Antibody Fv variants against translation initiation factor IF-1

Our target is translation initiation factor IF-1: MKDNVIVVEGEVIENLPNTLFKVKLFNSEKVILCYLSGKMRKNYIKILPGDKIRAEITPYDLNRGRIVYRI

Here is the starting Fv, with VH and VL each numbered sequentially: VH: QVQLVQSGAEVKKPGSSVKVSCKASGGTNKYYSISWVRQAPGQGLEYLGYILLYLLSSNYNEKFKGRVTITADKSTSTAYMELSSLRSEDTAVYYCARKDTYKRRGKEELLVWGQGTMVTVSS VL: DVVMTQSPLSLPVTLGQPASISCRSSQSLVDVDGDNMLNWFQQRPGQSPRRLIYKASNRASGVPDRFSGSGSGTDFTLKISRVEAEDVGVYYCMQDYNIIDTFGQGTKLEIK

Here is the predicted structure of the unmutated complex.
Amino acid sequence: MKDNVIVVEGEVIENLPNTLFKVKLFNSEKVILCYLSGKMRKNYIKILPGDKIRAEITPYDLNRGRIVYRI
Amino acid sequence: QVQLVQSGAEVKKPGSSVKVSCKASGGTNKYYSISWVRQAPGQGLEYLGYILLYLLSSNYNEKFKGRVTITADKSTSTAYMELSSLRSEDTAVYYCARKDTYKRRGKEELLVWGQGTMVTVSS
Amino acid sequence: DVVMTQSPLSLPVTLGQPASISCRSSQSLVDVDGDNMLNWFQQRPGQSPRRLIYKASNRASGVPDRFSGSGSGTDFTLKISRVEAEDVGVYYCMQDYNIIDTFGQGTKLEIK
């Protein structure tokens, strides 16, 4: 279920343990902690620093996101 | 009810800059983007870029990167598009459009257009 | 860049007859949730664009049911079952799958 999501875009600045990523939003000071969507994990999508991505965040936690697309 | 009101028409000389404003009113959702789209006379629609009002994150069409800047003032719910180093081919109607980034199950994402701002670049 | 290609670019139609407009994208518009990120817009003479269809096949609020969208992946169609005089204008497909939205060239619908 993806109701109540905000779609954001940014650049991966750091890979972290447990398949987490720091993502800096484009032209913004905001950095969020992201994880891959289940579909991206099932398709073995590899995310590296410098990659541009689209993520979904919720209004309930603006600091965590789900990566849904690698640009 | 969401409304977008744009600043008035502009006549500019080549080499100068223009800044078009787009004020949003109405609605309860603060999680929205303002996009900018232009249309040269007799031509199709061309996307310039967007800004997320709440997060102030933006991105631009690569074609215009270096000449376009999209900003916003959250306190006035106003977005701005500035285009520099104007050329005659930049003569167009410039539209802003608001899209709610907040999705709801079974609901259409709201999309509202401004009235357009004619920018004429002539020597 | 996602290139959107419309056909035809000019579409003269007799009142009361159906009309069909094709849109093809240079890559799949299906997102991770299976939605086709394809929109159809109508622009009447002298007016701002108006969304008709979102996510390929969903009619936007207030849009008459004679408008319908179909297709998936890279091939999409807008249909008008019975063209009315008020349908004169230019129709655009648009993808919002990528970071930067892109539009088709437009299809000018005229009453012949």
């Amino acid at each position: 279920m993806k109701d109540n999501v905000i779609v954001v875009e940014g650049e991966v600045i750091e890979n972290l343990p447990n398949t987490l990523f720091k993502v800096k939003l484009f032209n913004s000071e905001k950095v969020i902690l992201c994880y891959l969507s289940g579909k991206m994990r099932k398709n073995y999508i590899k995310i590296l620093p410098g990659d541009k991505i689209r993520a979904e965040i919720t209004p309930y936690d603006l600091n965590r996101g789900r990566i849904v697309y690698r640009i | 009810q969401v409304q977008l009101v744009q600043s008035g028409a502009e006549v500019k000389k080549p080499g100068s800059s223009v800044k078009v404003s787009c004020k949003a009113s109405g609605g309860t959702n603060k999680y929205y983007s303002i996009s900018w789209v232009r249309q040269a006379p007799g031509q199709g629609l061309e996307y310039l870029g967007y800004i997320l009002l709440y997060l102030l994150s933006s991105n631009y069409n690569e074609k215009f990167k270096g000449r376009v800047t999209i900003t916003a003032d959250k306190s006035t719910s106003t977005a701005y598009m500035e285009l520099s180093s104007l050329r005659s081919e930049d003569t167009a109607v410039y539209y802003c459009a608001r899209k709610d980034t907040y999705k709801r199950r079974g609901k259409e994402e709201l999309l509202v257009w401004g009235q357009g701002t004619m920018v004429t670049v002539s020597s | 860049d996602v290139v959107m290609t419309q056909s035809p670019l000019s579409l003269p139609v007799t009142l009361g007859q159906p009309a069909s407009i094709s849109c093809r994208s240079s890559q799949s518009l299906v997102d991770v949730d299976g939605d086709n990120m394809l929109n159809w817009f109508q622009q009447r003479p002298g007016q701002s664009p108006r969304r008709l269809i979102y996510k390929a096949s969903n009619r936007a609020s207030g849009v008459p049911d004679r408008f319908s969208g179909s297709g998936s992946g890279t091939d999409f169609t807008l249909k008008i079952s019975r063209v009315e005089a008020e349908d004169v204008g230019v129709y655009y497909c648009m993808q919002d799958y990528n970071i930067i939205d892109t539009f088709g060239q437009g299809t000018k619908l005229e009453i012949k």

Every structure and outcome here is a prediction, with no affinity measurement behind it.

The first step changes VH serine 57 to phenylalanine, which is predicted to weaken binding greatly. In CDR-H2, Ser57 rests against the target's Leu25 and hydrogen bonds to the backbone of Phe26. The variant cannot be placed reliably on the target, but a ring probably crowds this spot, and it has no hydroxyl to offer. We keep serine.

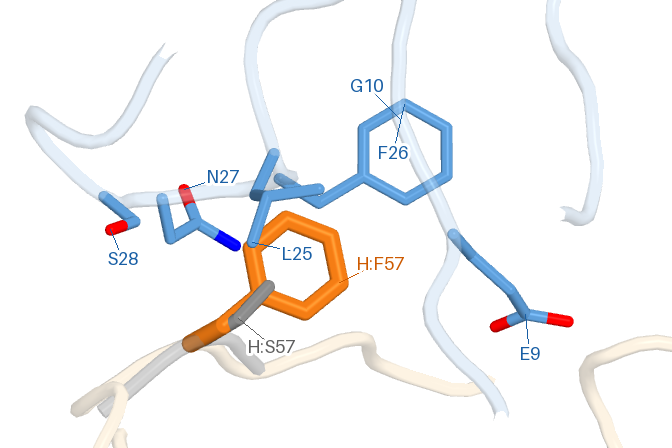
VH serine 57 (gray) to phenylalanine (orange), overlaid on the earlier pose, with target residues including Leu25 and Phe26 in blue. Each close-up shows one of several predicted models, with close polar atoms joined by dashes; a bond that most other predictions lack is treated as absent in the text.

Next we take VH tyrosine 102 to glutamate, and predicted binding weakens sharply. This CDR-H3 tyrosine lies against the target's Asn4 and Pro59 and hydrogen bonds to Asn4. No dependable complex emerges for glutamate, so we can only infer that a charged side chain substitutes poorly for the ring. Tyrosine stays.

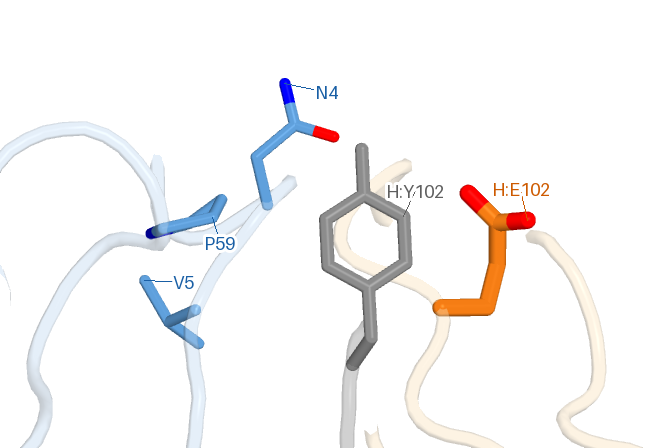
VH tyrosine 102 to glutamate, overlaid on the earlier pose beside target Asn4, Val5 and Pro59.

Changing VH leucine 55 to methionine leaves predicted binding about the same. Leucine touches the target's Lys30. Methionine also reaches Leu25, and its backbone hydrogen bonds to target Ser28. These additions bring no clear benefit, so we stay with the starting design.

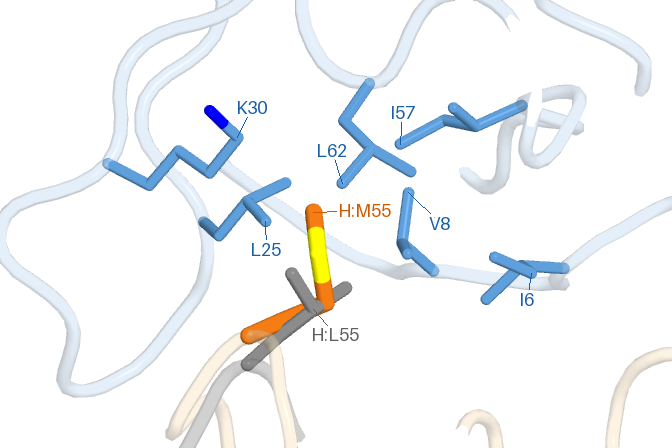
VH leucine 55 to methionine, near target Val8, Leu25 and Lys30.

Now we pair VH leucine 53 to methionine with VH arginine 105 to proline, and together they are predicted to strengthen binding. Position 53 makes no lasting target contact either way. Arg105 touches the target's Met1 and Asp3, while proline keeps only Asp3. VH Tyr54 trades target Leu62 for Ile6, Val8 and a hydrogen bond to the Val7 backbone, and VH Tyr31 leaves target Pro59. Proline may steady CDR-H3, but we cannot credit either change alone. Both go into the best design so far.

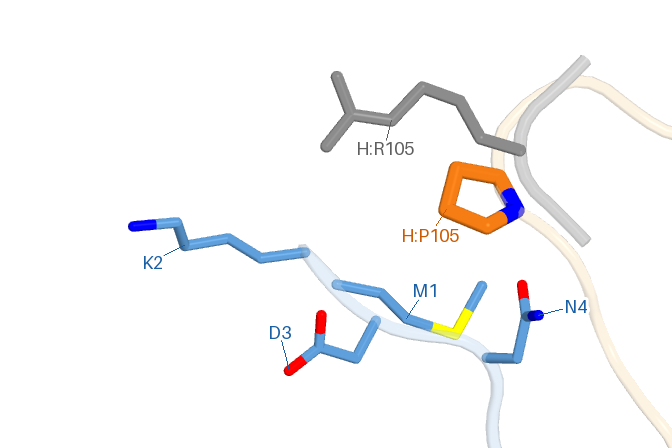
VH arginine 105 to proline, beside target Met1 through Asn4.

On that background, VL aspartate 96 to tyrosine is predicted to weaken binding considerably. Aspartate only grazes the target's Arg54, whereas tyrosine hydrogen bonds to it through the backbone. Losing a negative charge near that arginine may matter, as may VH Lys103 now lying near the like-charged target Lys2, but the contacts hardly explain so large a loss. We retain aspartate.

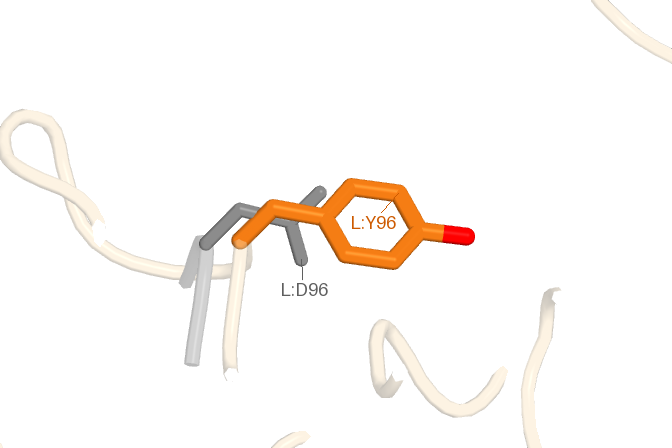
VL aspartate 96 to tyrosine, with no target residue close enough to draw.

With VH tyrosine 31 to isoleucine, binding is predicted to weaken. Both residues touch the target's Ile6, but their neighbours shift. VH Leu52 loses target Val8, and VH Tyr54 gives up Ile6 and its bond to Val7, returning to Leu62. A new hydrogen bond from VH Arg104 to target Asn4 apparently does not compensate. The ring may help position CDR-H2, and it stays.

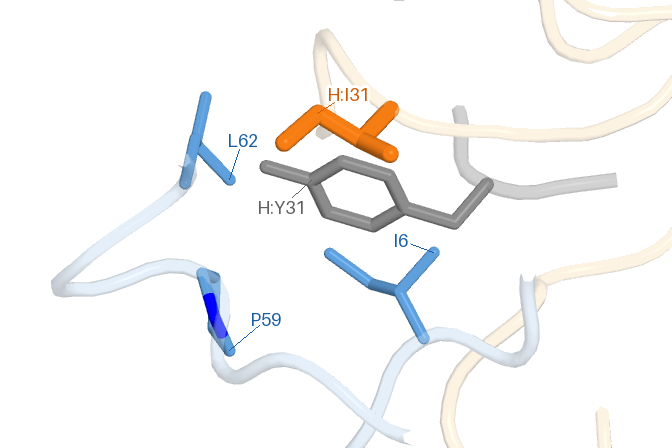
VH tyrosine 31 to isoleucine, near target Ile6, Pro59 and Leu62.

The next step, VH lysine 103 to methionine, is predicted to weaken binding severely. Lys103 pairs backbone to backbone with the target's Val5, lies along Val5 and Val7, and forms a salt bridge with Glu56. Methionine yields no trustworthy pose. It has similar reach but is neutral, which suggests that the charge matters. We keep lysine.

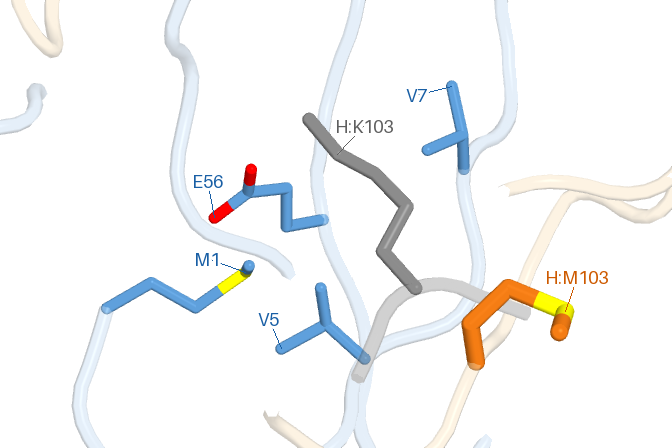
VH lysine 103 to methionine, overlaid on the earlier pose near target Val5, Val7 and Glu56.

We then combine VH threonine 101 to tyrosine with VL valine 32 to methionine, and predicted binding is far weaker. Thr101 pairs its backbone with that of target Val7. Val32 nestles against target Lys39 and Val68, with a backbone hydrogen bond to Lys39. Either larger side chain might crowd the interface, but without a reliable complex or separate variants we cannot assign blame. Neither is kept.

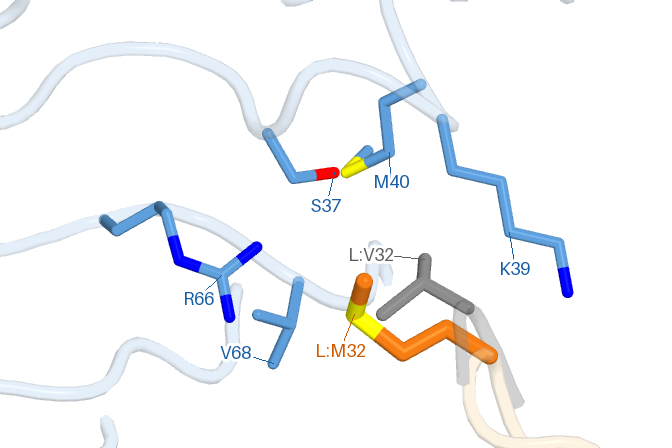
VL valine 32 to methionine, near target Lys39, Met40 and Val68.

Taking VH serine 57 to leucine is predicted to weaken binding greatly. Leucine cannot supply serine's hydrogen bond to the target's Phe26 backbone, and the variant's placement is uncertain. The trouble here evidently extends beyond aromatic rings, and serine remains.

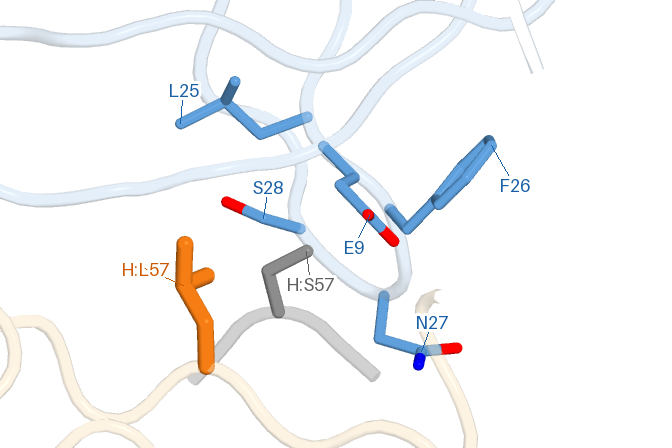
VH serine 57 to leucine, beside target Leu25, Phe26 and Asn27.

Changing VH leucine 111 to tyrosine is predicted to strengthen binding greatly. Neither residue holds a steady contact with the target, so the contacts do not explain this. Tyrosine might support the base of CDR-H3, though that is conjecture. It joins the best design so far.

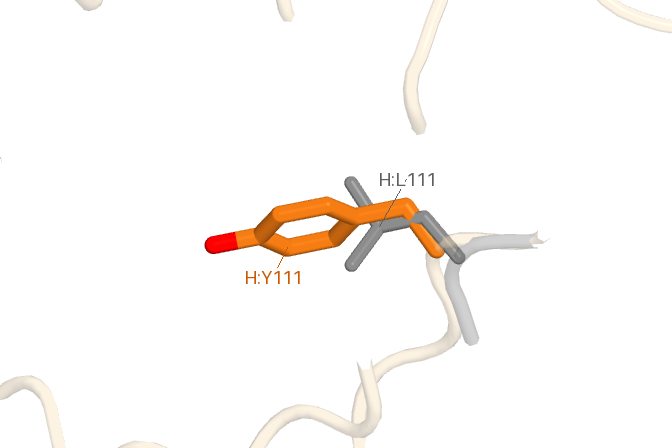
VH leucine 111 to tyrosine, with no target residue close enough to draw.

Next comes VH leucine 55 to phenylalanine, which is predicted to strengthen binding. Leucine now touches the target's Leu25 and Lys30; phenylalanine keeps both and adds Val8 and Ile57. A broad, rigid ring plausibly fills this largely hydrophobic patch better than leucine or flexible methionine. We carry it forward.

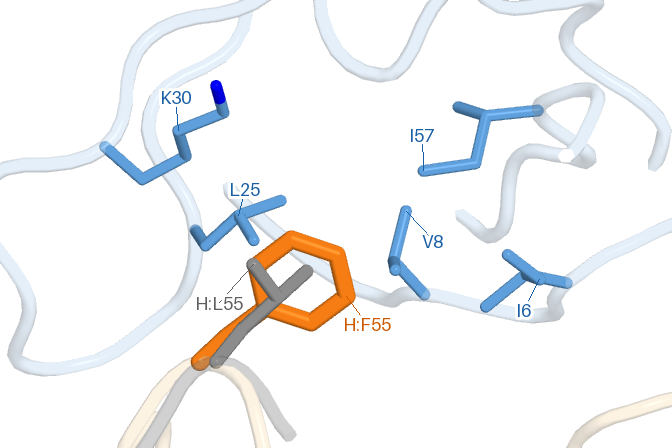
VH leucine 55 to phenylalanine, among target Val8, Leu25, Lys30 and Ile57.

When we change VH serine 57 to tyrosine, predicted binding weakens drastically. No convincing pose results. Tyrosine has a hydroxyl, but presumably holds it too far out to replace serine's bond to the target's Phe26 backbone. Together with phenylalanine and leucine, this points to a tight space, and we keep serine.

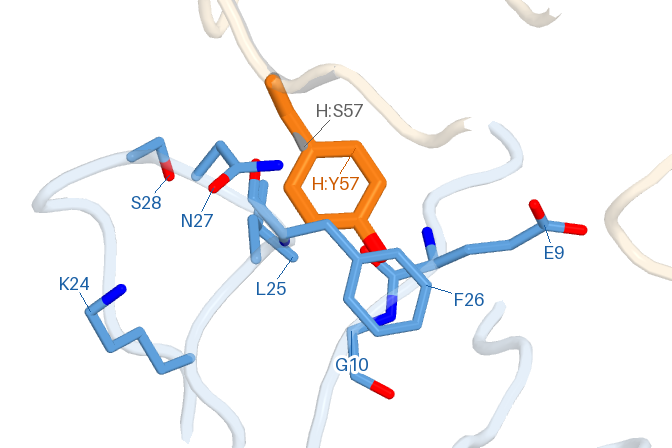
VH serine 57 to tyrosine, overlaid on the earlier pose near target Leu25, Phe26 and Asn27.

Pairing VH phenylalanine 55 to threonine with VL asparagine 98 to aspartate is predicted to weaken binding greatly. Threonine retains only target Leu25, while aspartate preserves asparagine's hydrogen bonds to target Arg54 and Tyr69. VH Ser57 and Tyr102 lose their hydrogen bonds to the target, although Ser57 gains Leu25 and VH Tyr54 shifts toward Ile6 and Val7. Lost hydrophobic packing is a likely cause, but the added charge could contribute. We keep neither change.

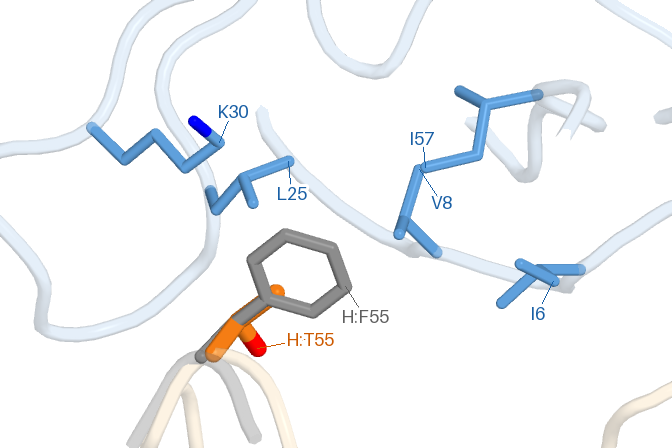
VH phenylalanine 55 to threonine, among target Val8, Leu25, Lys30 and Ile57.

By itself, VL asparagine 98 to serine leaves predicted binding essentially unchanged. Serine maintains both the backbone hydrogen bond to target Arg54 and the bond to Tyr69, so the amide seems dispensable. The best design so far stands.

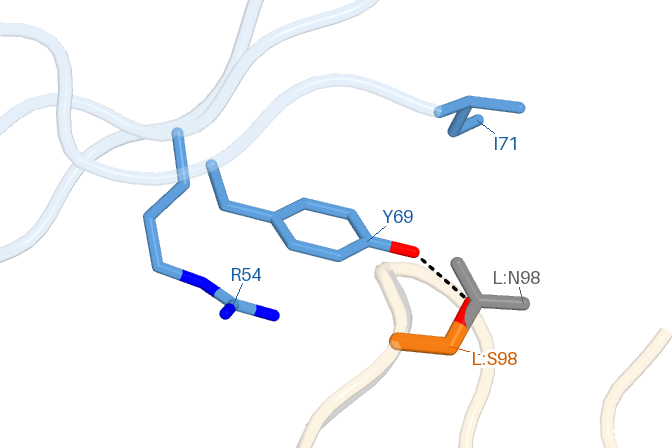
VL asparagine 98 to serine, beside target Arg54, Tyr69 and Ile71.

Combining VH leucine 56 to tyrosine with VL asparagine 98 to glycine makes little difference to predicted binding. Leu56 brushes the target's Asn27 and Ser28, and tyrosine adds only a glancing touch on Phe26. Glycine keeps the backbone bond to target Arg54 but loses Tyr69, while the VH Phe55 backbone gains a bond to target Ser28. The effects may be small or may cancel, and neither change is adopted.

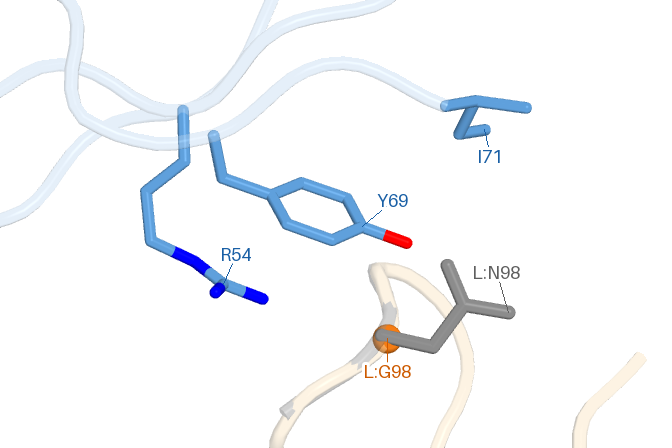
VL asparagine 98 to glycine, beside target Arg54, Tyr69 and Ile71.

The best design overall carries VH Met53, Phe55, Pro105 and Tyr111, and is predicted to bind far more strongly than the start, through a confidently modelled interface: VH: QVQLVQSGAEVKKPGSSVKVSCKASGGTNKYYSISWVRQAPGQGLEYLGYILMYFLSSNYNEKFKGRVTITADKSTSTAYMELSSLRSEDTAVYYCARKDTYKRPGKEELYVWGQGTMVTVSS VL: DVVMTQSPLSLPVTLGQPASISCRSSQSLVDVDGDNMLNWFQQRPGQSPRRLIYKASNRASGVPDRFSGSGSGTDFTLKISRVEAEDVGVYYCMQDYNIIDTFGQGTKLEIK

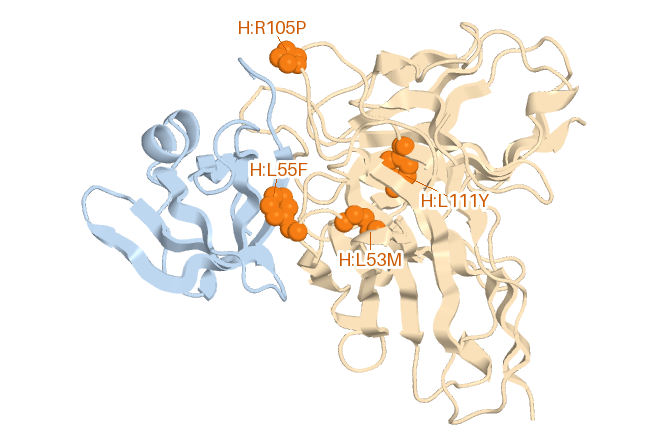
The whole final complex, with the target pale blue, the binder pale orange and side chains that differ from the start as orange spheres.

So what does IF-1 want from a binder? In CDR-H2, the predictions favor an aromatic ring at VH 55, against target Val8, Leu25 and Ile57, and a small serine at VH 57, bonding to the Phe26 backbone. In CDR-H3, they favor backbone pairing with target Val5 and Val7, tyrosine at 102 and positively charged lysine at 103. Tyrosines are also preferred at VH 31 and 111, as are VH Met53 and Pro105 taken together.

VL holds target Arg54 through the backbones of residues 97 and 98, with serine serving as well as asparagine at 98, while its Ile99 packs against target Phe26, Tyr69 and Ile71. The predictions argue against bulk at VH 57, glutamate at VH 102, methionine at VH 103 and tyrosine at VL 96. Less certainly, since the changes come in pairs, they discourage shrinking VH 55 or enlarging VH 101 and VL 32.